User: A loop phenylalanine, next door to a tyrosine, stands out at this site on an FHA domain-containing protein from Thermoproteaceae.

The target is: MKNSGKGDTTVSVKDLGSETTRHVEQKPANKIRITFIESTVDSLKNTSIDVDMVYFNSVTIGRAPENIIVIPDITVSRRHAVISRDVNGSLVLTDLNSKNGTYVYNNGMFERVNKVELKDGLVVRLGMYTIIRVNLLQD

The starting 65-residue minibinder is: MSERYTATLDIKYDPEKKTYTLIFKLRNNETGKEEVLEKITVTKEEMLYYLAKYPDIIEELKKKL

Predicted complex (target, then binder):
Amino acid sequence: MKNSGKGDTTVSVKDLGSETTRHVEQKPANKIRITFIESTVDSLKNTSIDVDMVYFNSVTIGRAPENIIVIPDITVSRRHAVISRDVNGSLVLTDLNSKNGTYVYNNGMFERVNKVELKDGLVVRLGMYTIIRVNLLQD
Amino acid sequence: MSERYTATLDIKYDPEKKTYTLIFKLRNNETGKEEVLEKITVTKEEMLYYLAKYPDIIEELKKKL
């Protein structure tokens, strides 16, 4: 599909690496998938947002509408957390001094974190009610 | 179990054009097959508008399924 969507607004609204340490079969993830596992808005449950991290410097998460991942949960801070790359190229979720915290699910419980390296399937609670799962996608 | 389909929004950025492409998809959870429902190319301000409205957009989409 090319350019059939030209309306009143010009949108307008068209690379669309790194090395491994030893050339193993796995490549660093360049795409993340954020799935809503629990949400204050029932329709969001089991939906996902995929973001291509090649060109995004960071993915902001929060209640405010200027975030990339907008969380409709009053217990989530307006600017709650951010996903970005660290100096090693790893994707990291950082809490932005949120009011109600960011928590990672480990061994049957949620534990509060200030920063966590993303791993495929990481389950995160934002504030008191919203739970997301983050998957690291190849390509 | 509401997991027959997963609604997915794929967001891509083109740094040459400084535009964002939003791809609204349905993924069949049994087969893994994805169907593209709509693909739009927008400015940053428009992208943020659609992202803030995503819950409403998903609610309307689910009514049609």

How do they meet?

Reply: All structures and binding effects here are computed predictions, not measurements. The binder's first strand pairs with the target's backbone at Ser48, Asp50 and Asp52. Binder Ile11, Tyr13 and Tyr20 gather around that phenylalanine, target Phe56, while the binder's helix covers target Leu44, Ile49 and Ile68. This design is the first incumbent.

User: How does the candidate Tyr5Thr/Pro15Tyr/Leu51Glu fare against it?

Reply: It is predicted to fare far worse. Binder Pro15 rests on target Tyr55 and binder Leu51 on target Ile68, but the candidate has no reliable pose. A charge against greasy Ile68 may be costly, though the mutations cannot be separated.

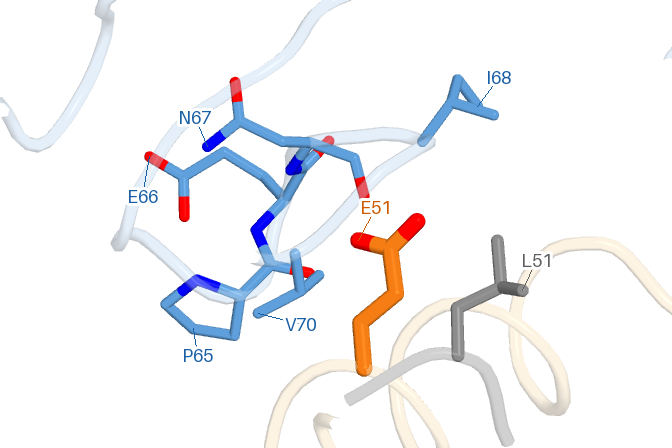
Leu51Glu is overlaid on the incumbent's pose, with the old side chain gray, the new one orange and target residues, including Ile68 and Val70, blue. The close-ups each come from a single predicted structure, whose polar contacts are dashed; the text follows the consensus of the predictions, so the two can differ.

User: Does Asp10Asn/Thr41Leu/Lys62Ile make the binder less effective?

Reply: Yes, less effective, as modelled. Its placement is uncertain, but it gives up the side chains behind a salt bridge to target Lys31 (binder Asp10) and hydrogen bonds to the backbone of target Ser43 and Lys45 (binder Lys62).

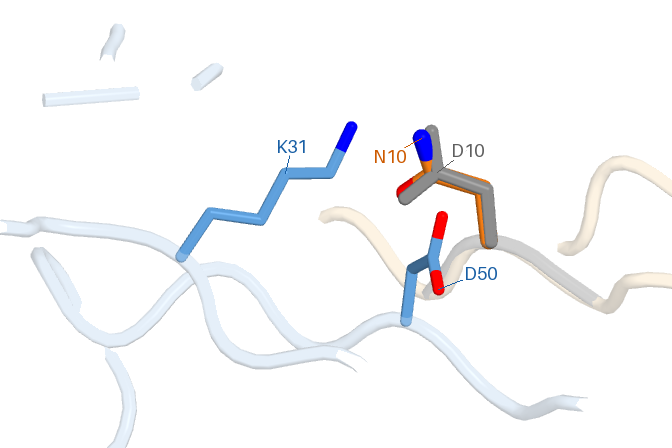
Asp10Asn is overlaid on the incumbent's pose beside target Lys31 and Asp50.

User: What is the expected affinity change for Arg4Pro/Ile23Thr/Val42Lys?

Reply: A large predicted decrease. No dependable pose emerges, and none of the original residues steadily touches the target, so contacts don't explain it. Replacing hydrophobic strand residues may unsettle the binder's fold.

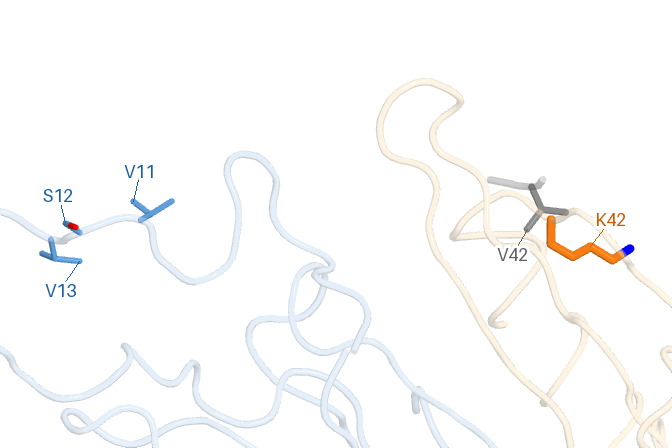
Val42Lys appears with target Val11, Ser12 and Val13.

User: Gain, loss or no change from Thr8Ile/Leu51Asn/Tyr54Trp?

Reply: A predicted gain, making this the incumbent. Binder position 8 trades a hydrogen bond to target Ser48 for packing against Ser48 and Asp50. Binder position 51 leaves target Ile68, hydrogen-bonding to the backbone of target Asn67 and touching Val70. Binder Trp54 still covers target Leu44 and Ile49, without tyrosine's bond to the Ser48 backbone. No mutation earns the credit alone.

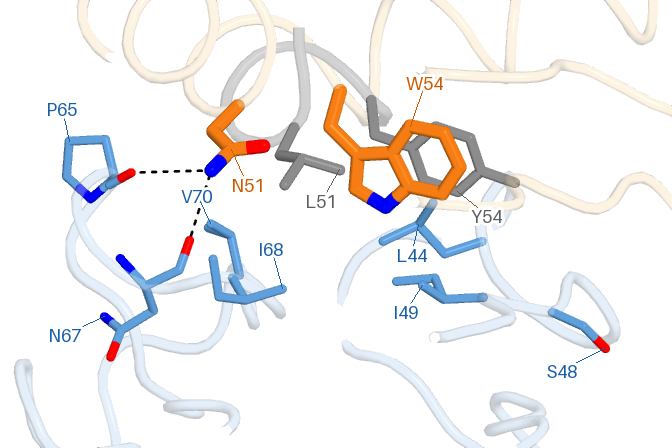
Leu51Asn and Tyr54Trp are shown with target Leu44, Ile49, Asn67, Ile68 and Val70.

User: Does Glu16Lys compromise binding?

Reply: No, it roughly matches the incumbent in the prediction and is not kept. Neither side chain at this loop position holds on to the target, which probably explains why reversing the charge matters little.

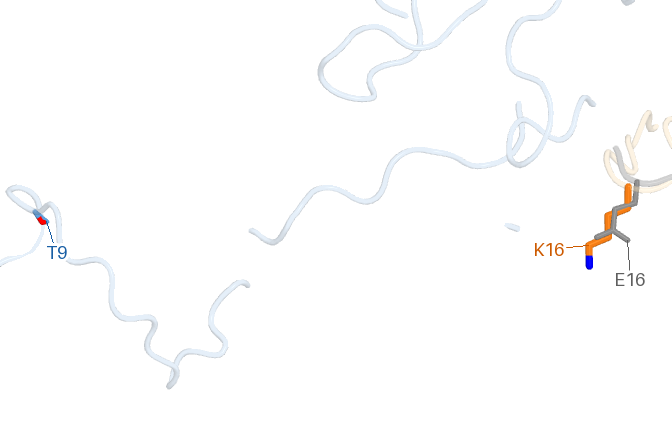
Glu16Lys appears with target Thr9.

User: How does Ile11Thr fare?

Reply: Worse, by the prediction. Threonine keeps the backbone bond to target Asp50 and the contact with target Phe56, but misses target Ile49. A smaller, more polar side chain probably covers this hydrophobic patch less well.

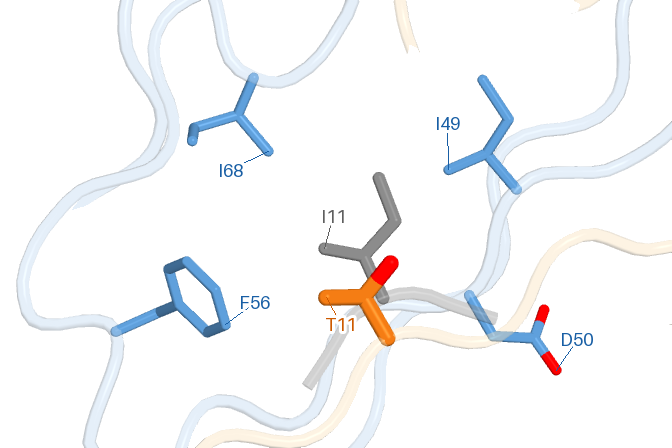
Ile11Thr is shown among target Ile49, Asp50, Phe56 and Ile68.

User: Is the binder less effective with Asp10Asn/Lys25Asn/Asn51His?

Reply: Yes, predicted binding weakens. Binder positions 10 and 25 lose their salt bridges to target Lys31 and Asp50 respectively, which may outweigh the like-charge repulsions they also shed. Binder His51 bonds to the backbone of target Ile68 instead of Asn67, and the pose shifts, further blurring the cause.

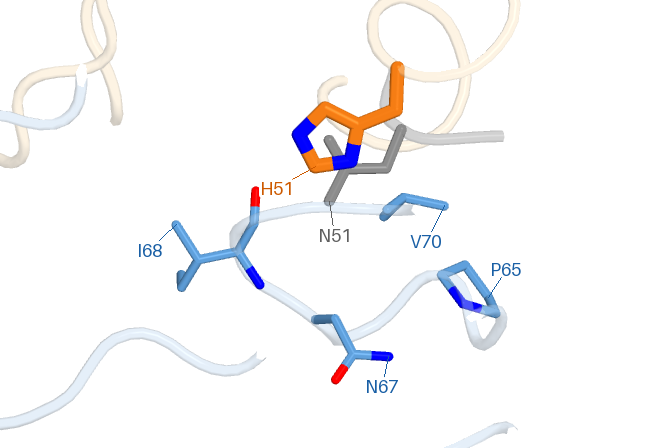
Asn51His appears with target Pro65, Asn67, Ile68 and Val70.

User: What affinity change is expected from Ile8His/Trp54Val/Lys62Thr?

Reply: A large computed decrease. Binder His8 hydrogen-bonds to target Ser48, but binder Val54 no longer reaches target Leu44 and Ile49, and binder Thr62 loses lysine's faint touch on target Ser43 and Lys45. Losing the broad aromatic ring is a plausible cause, though it is not tested alone.

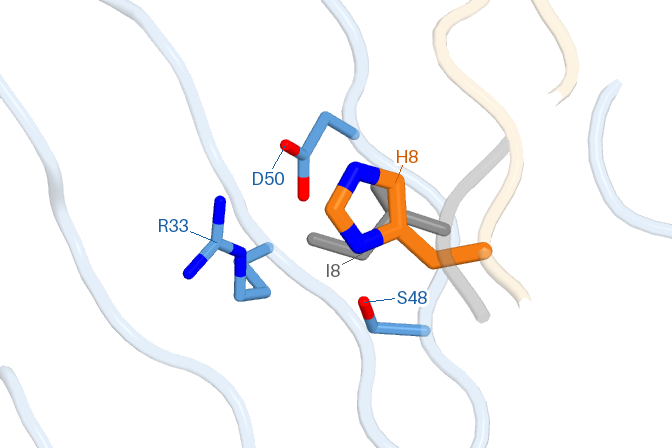
Ile8His is shown beside target Arg33, Ser48 and Asp50.

User: Gain, loss or no change from Ala7Ile?

Reply: A large predicted gain, and a new incumbent. Binder Ile7 keeps the backbone bond to target Ser48 yet lacks alanine's contact with target Thr47, so its own contacts don't explain this. Binder Trp54, however, now meets target Phe36 and bonds to the backbone of target Val70. Isoleucine favors strands and may steady this one or reposition the helix.

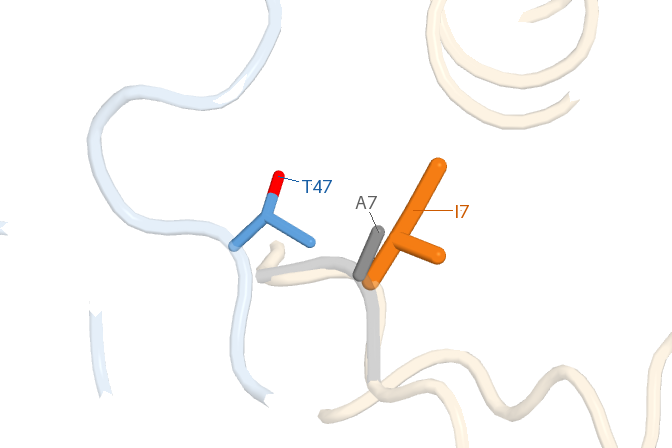
Ala7Ile appears beside target Thr47.

User: Does Glu3Asp/Asp10Ser/Ile58Ala compromise binding?

Reply: No, it is a predicted improvement and becomes the incumbent. Binder Asp3 hydrogen-bonds to target Asn46, which glutamate only grazes. Binder Ser10 forfeits the salt bridge to target Lys31 but removes a negative charge beside target Asp50. Binder Ala58 largely withdraws from target Leu44 and Thr47. The strand seems to seat better, with binder Thr6 meeting target Thr47 and binder Ile11 and Lys12 engaging target Asp52, but the credit belongs to the set.

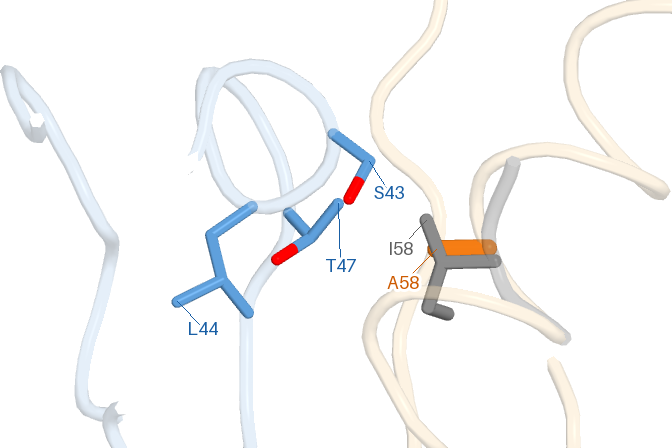
Ile58Ala is shown with target Ser43, Leu44 and Thr47.

User: How does Asn51Trp compare with the incumbent?

Reply: It fares far worse in the prediction. Binder Asn51, by now bonded to the backbone of target Ile68, gives way to a ring touching target Ile49, Val51, Phe56 and Ile68. Meanwhile binder Ile11 loses target Phe56 and its backbone bonds to target Asp50 and Asp52. The bulk apparently pries the paired strands apart.

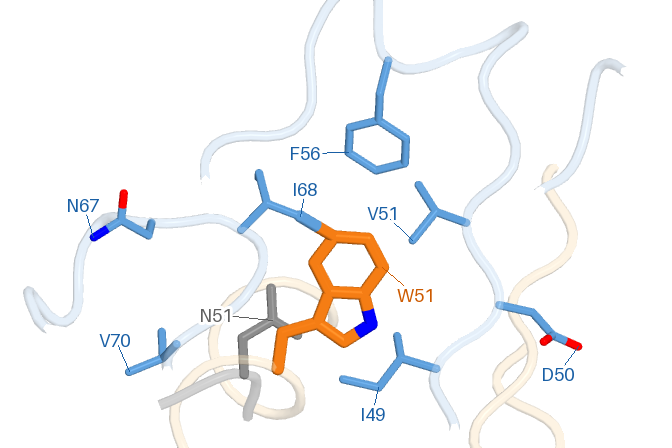
Asn51Trp is shown among target Ile49, Val51, Phe56 and Ile68.

User: Does Pro15Phe/Glu34Tyr/Ala58Leu leave the binder less effective?

Reply: Yes, much less, as modelled. Binder position 15 still touches target Tyr55, position 34 exchanges its salt bridge with target Arg33 for a hydrogen bond, and binder Leu58 presses on target Ser43, Leu44 and Thr47. The strand's recently gained contacts with target Thr47 and Asp52 vanish, hinting that bulk at binder position 58 hinders its seating.

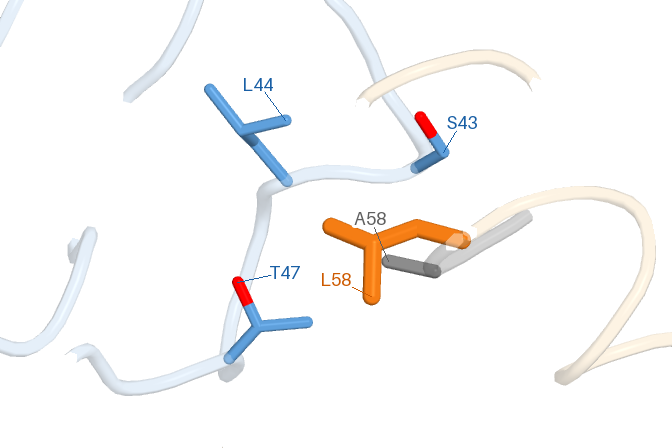
Ala58Leu appears with target Ser43, Leu44 and Thr47.

User: What should happen to affinity with Ile7Ala/Ser10Lys/Pro55Leu?

Reply: A large decrease is expected. Binder Ala7 adds a backbone bond to target Asn46, and binder Lys10 still lies against target Asp50. Binder Leu55 loses proline's contact with target Val41 and its backbone hydrogen bond to target Ser43. Undoing Ala7Ile probably contributes, given that mutation's effect alone.

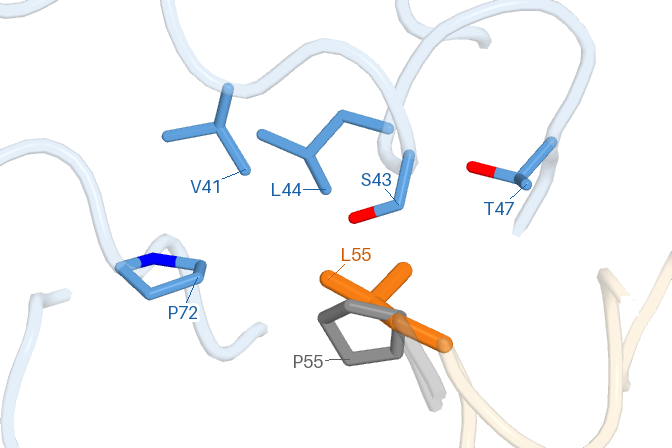
Pro55Leu is shown among target Val41, Ser43, Leu44 and Pro72.

User: Gain, loss or no change from Lys62Ile alone?

Reply: A large predicted loss. Binder Lys62 hydrogen-bonds to the backbone of target Ser43 and Lys45, whereas isoleucine has no side-chain donor and makes no lasting contact. Lysine's long reach and amino group probably tether this end of the helix.

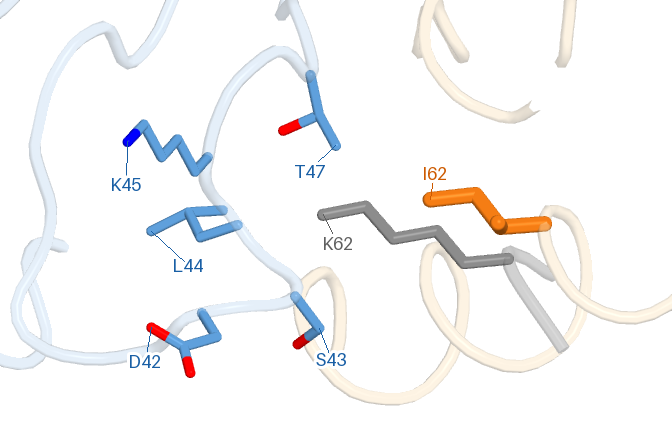
Lys62Ile appears with target Asp42, Ser43, Leu44 and Lys45.

User: Does Ile11Tyr/Lys12Asn/Leu48Arg compromise binding?

Reply: Yes, severely, in the prediction. Binder Tyr11 keeps the strand pairing and adds contacts with target Ile49 and Ile68. But binder Asn12 only brushes target Asp52, where lysine rests against it, and binder Arg48 loses leucine's contact with target Glu66. Those losses may outweigh the added packing.

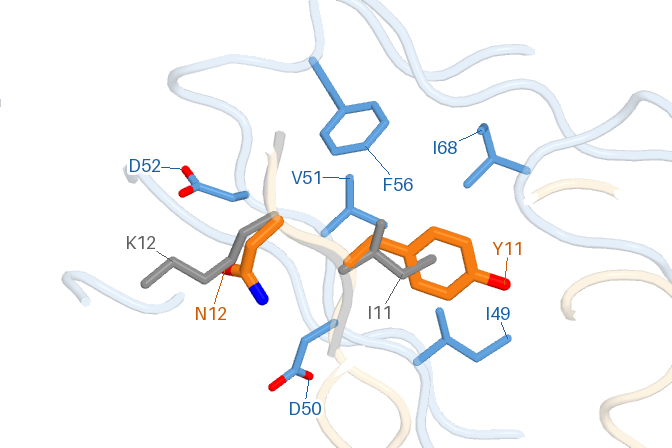
Ile11Tyr and Lys12Asn are shown with target Ile49, Asp52, Phe56 and Ile68.

User: How does Asp3Ser/Ser10Lys/Pro15Asp fare?

Reply: It is predicted to fare worse. Binder Ser3 loses the hydrogen bond to target Asn46, binder Lys10 brings positive charge near target Lys31, and binder Asp15 lets go of target Tyr55. Any of these could contribute.

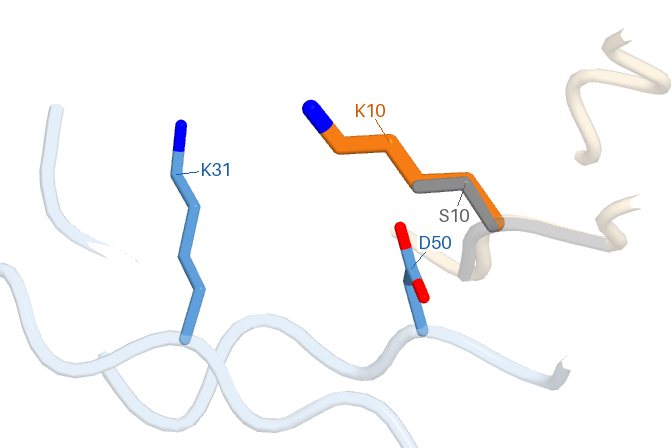
Ser10Lys appears beside target Lys31 and Asp50.

User: Does Ile8Thr make the binder less effective?

Reply: No, about equally effective as modelled, so the incumbent stays. Both side chains touch target Ser48, and threonine also hydrogen-bonds to it and reaches target Asp50. Either branched residue seems to serve.

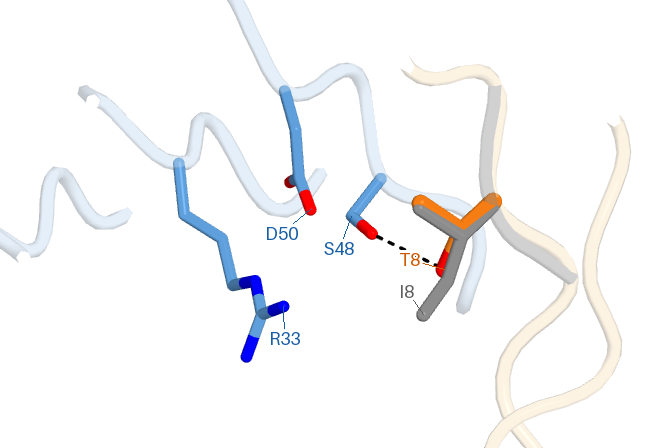
Ile8Thr is shown with target Arg33, Ser48 and Asp50.

User: Which design comes out best overall?

Reply: The one carrying Glu3Asp/Ala7Ile/Thr8Ile/Asp10Ser/Leu51Asn/Tyr54Trp/Ile58Ala. It is predicted to bind far better than the start, with a confidently modelled interface.

Its sequence is: MSDRYTIILSIKYDPEKKTYTLIFKLRNNETGKEEVLEKITVTKEEMLYYNAKWPDIAEELKKKL

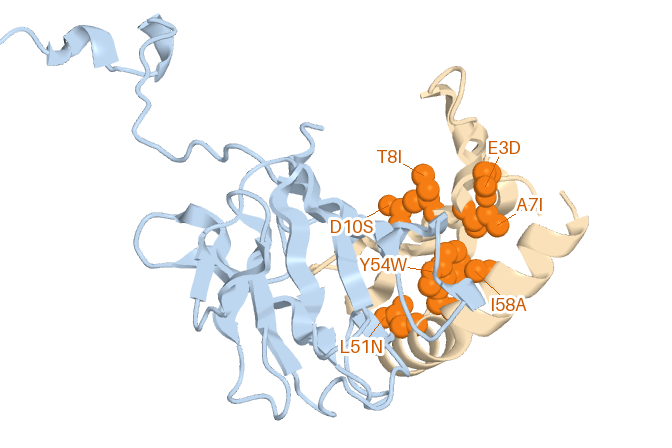
The final complex shows the target in pale blue and the binder in pale orange, with side chains that differ from the start as orange spheres.

User: So what does this target want from a binder?

Reply: The predictions favor a strand whose positions 7, 9 and 11 pair with the backbone of target Ser48, Asp50 and Asp52. Single mutations support isoleucine at binder position 7, isoleucine at 11 against target Phe56, and lysine at 62 reaching the backbone of target Ser43 and Lys45. Binder position 8 accepts isoleucine or threonine.

Less certainly, combined mutations favor a binder with tryptophan at 54 over target Ile49, a compact hydrogen-bonding asparagine at 51, aspartate at 3, and small residues at 10 and 58. The best design also keeps binder Tyr13, Pro15 and Tyr20 around target Tyr55 and Phe56, binder Pro55 on target Leu44, and binder Glu34 paired with target Arg33.

The predictions disfavor tryptophan at binder position 51, threonine at 11 and isoleucine at 62, and possibly lysine at 10 or polar replacements for hydrophobic strand residues. Extra side-chain packing appears to be a poor trade when it costs the backbone pairing.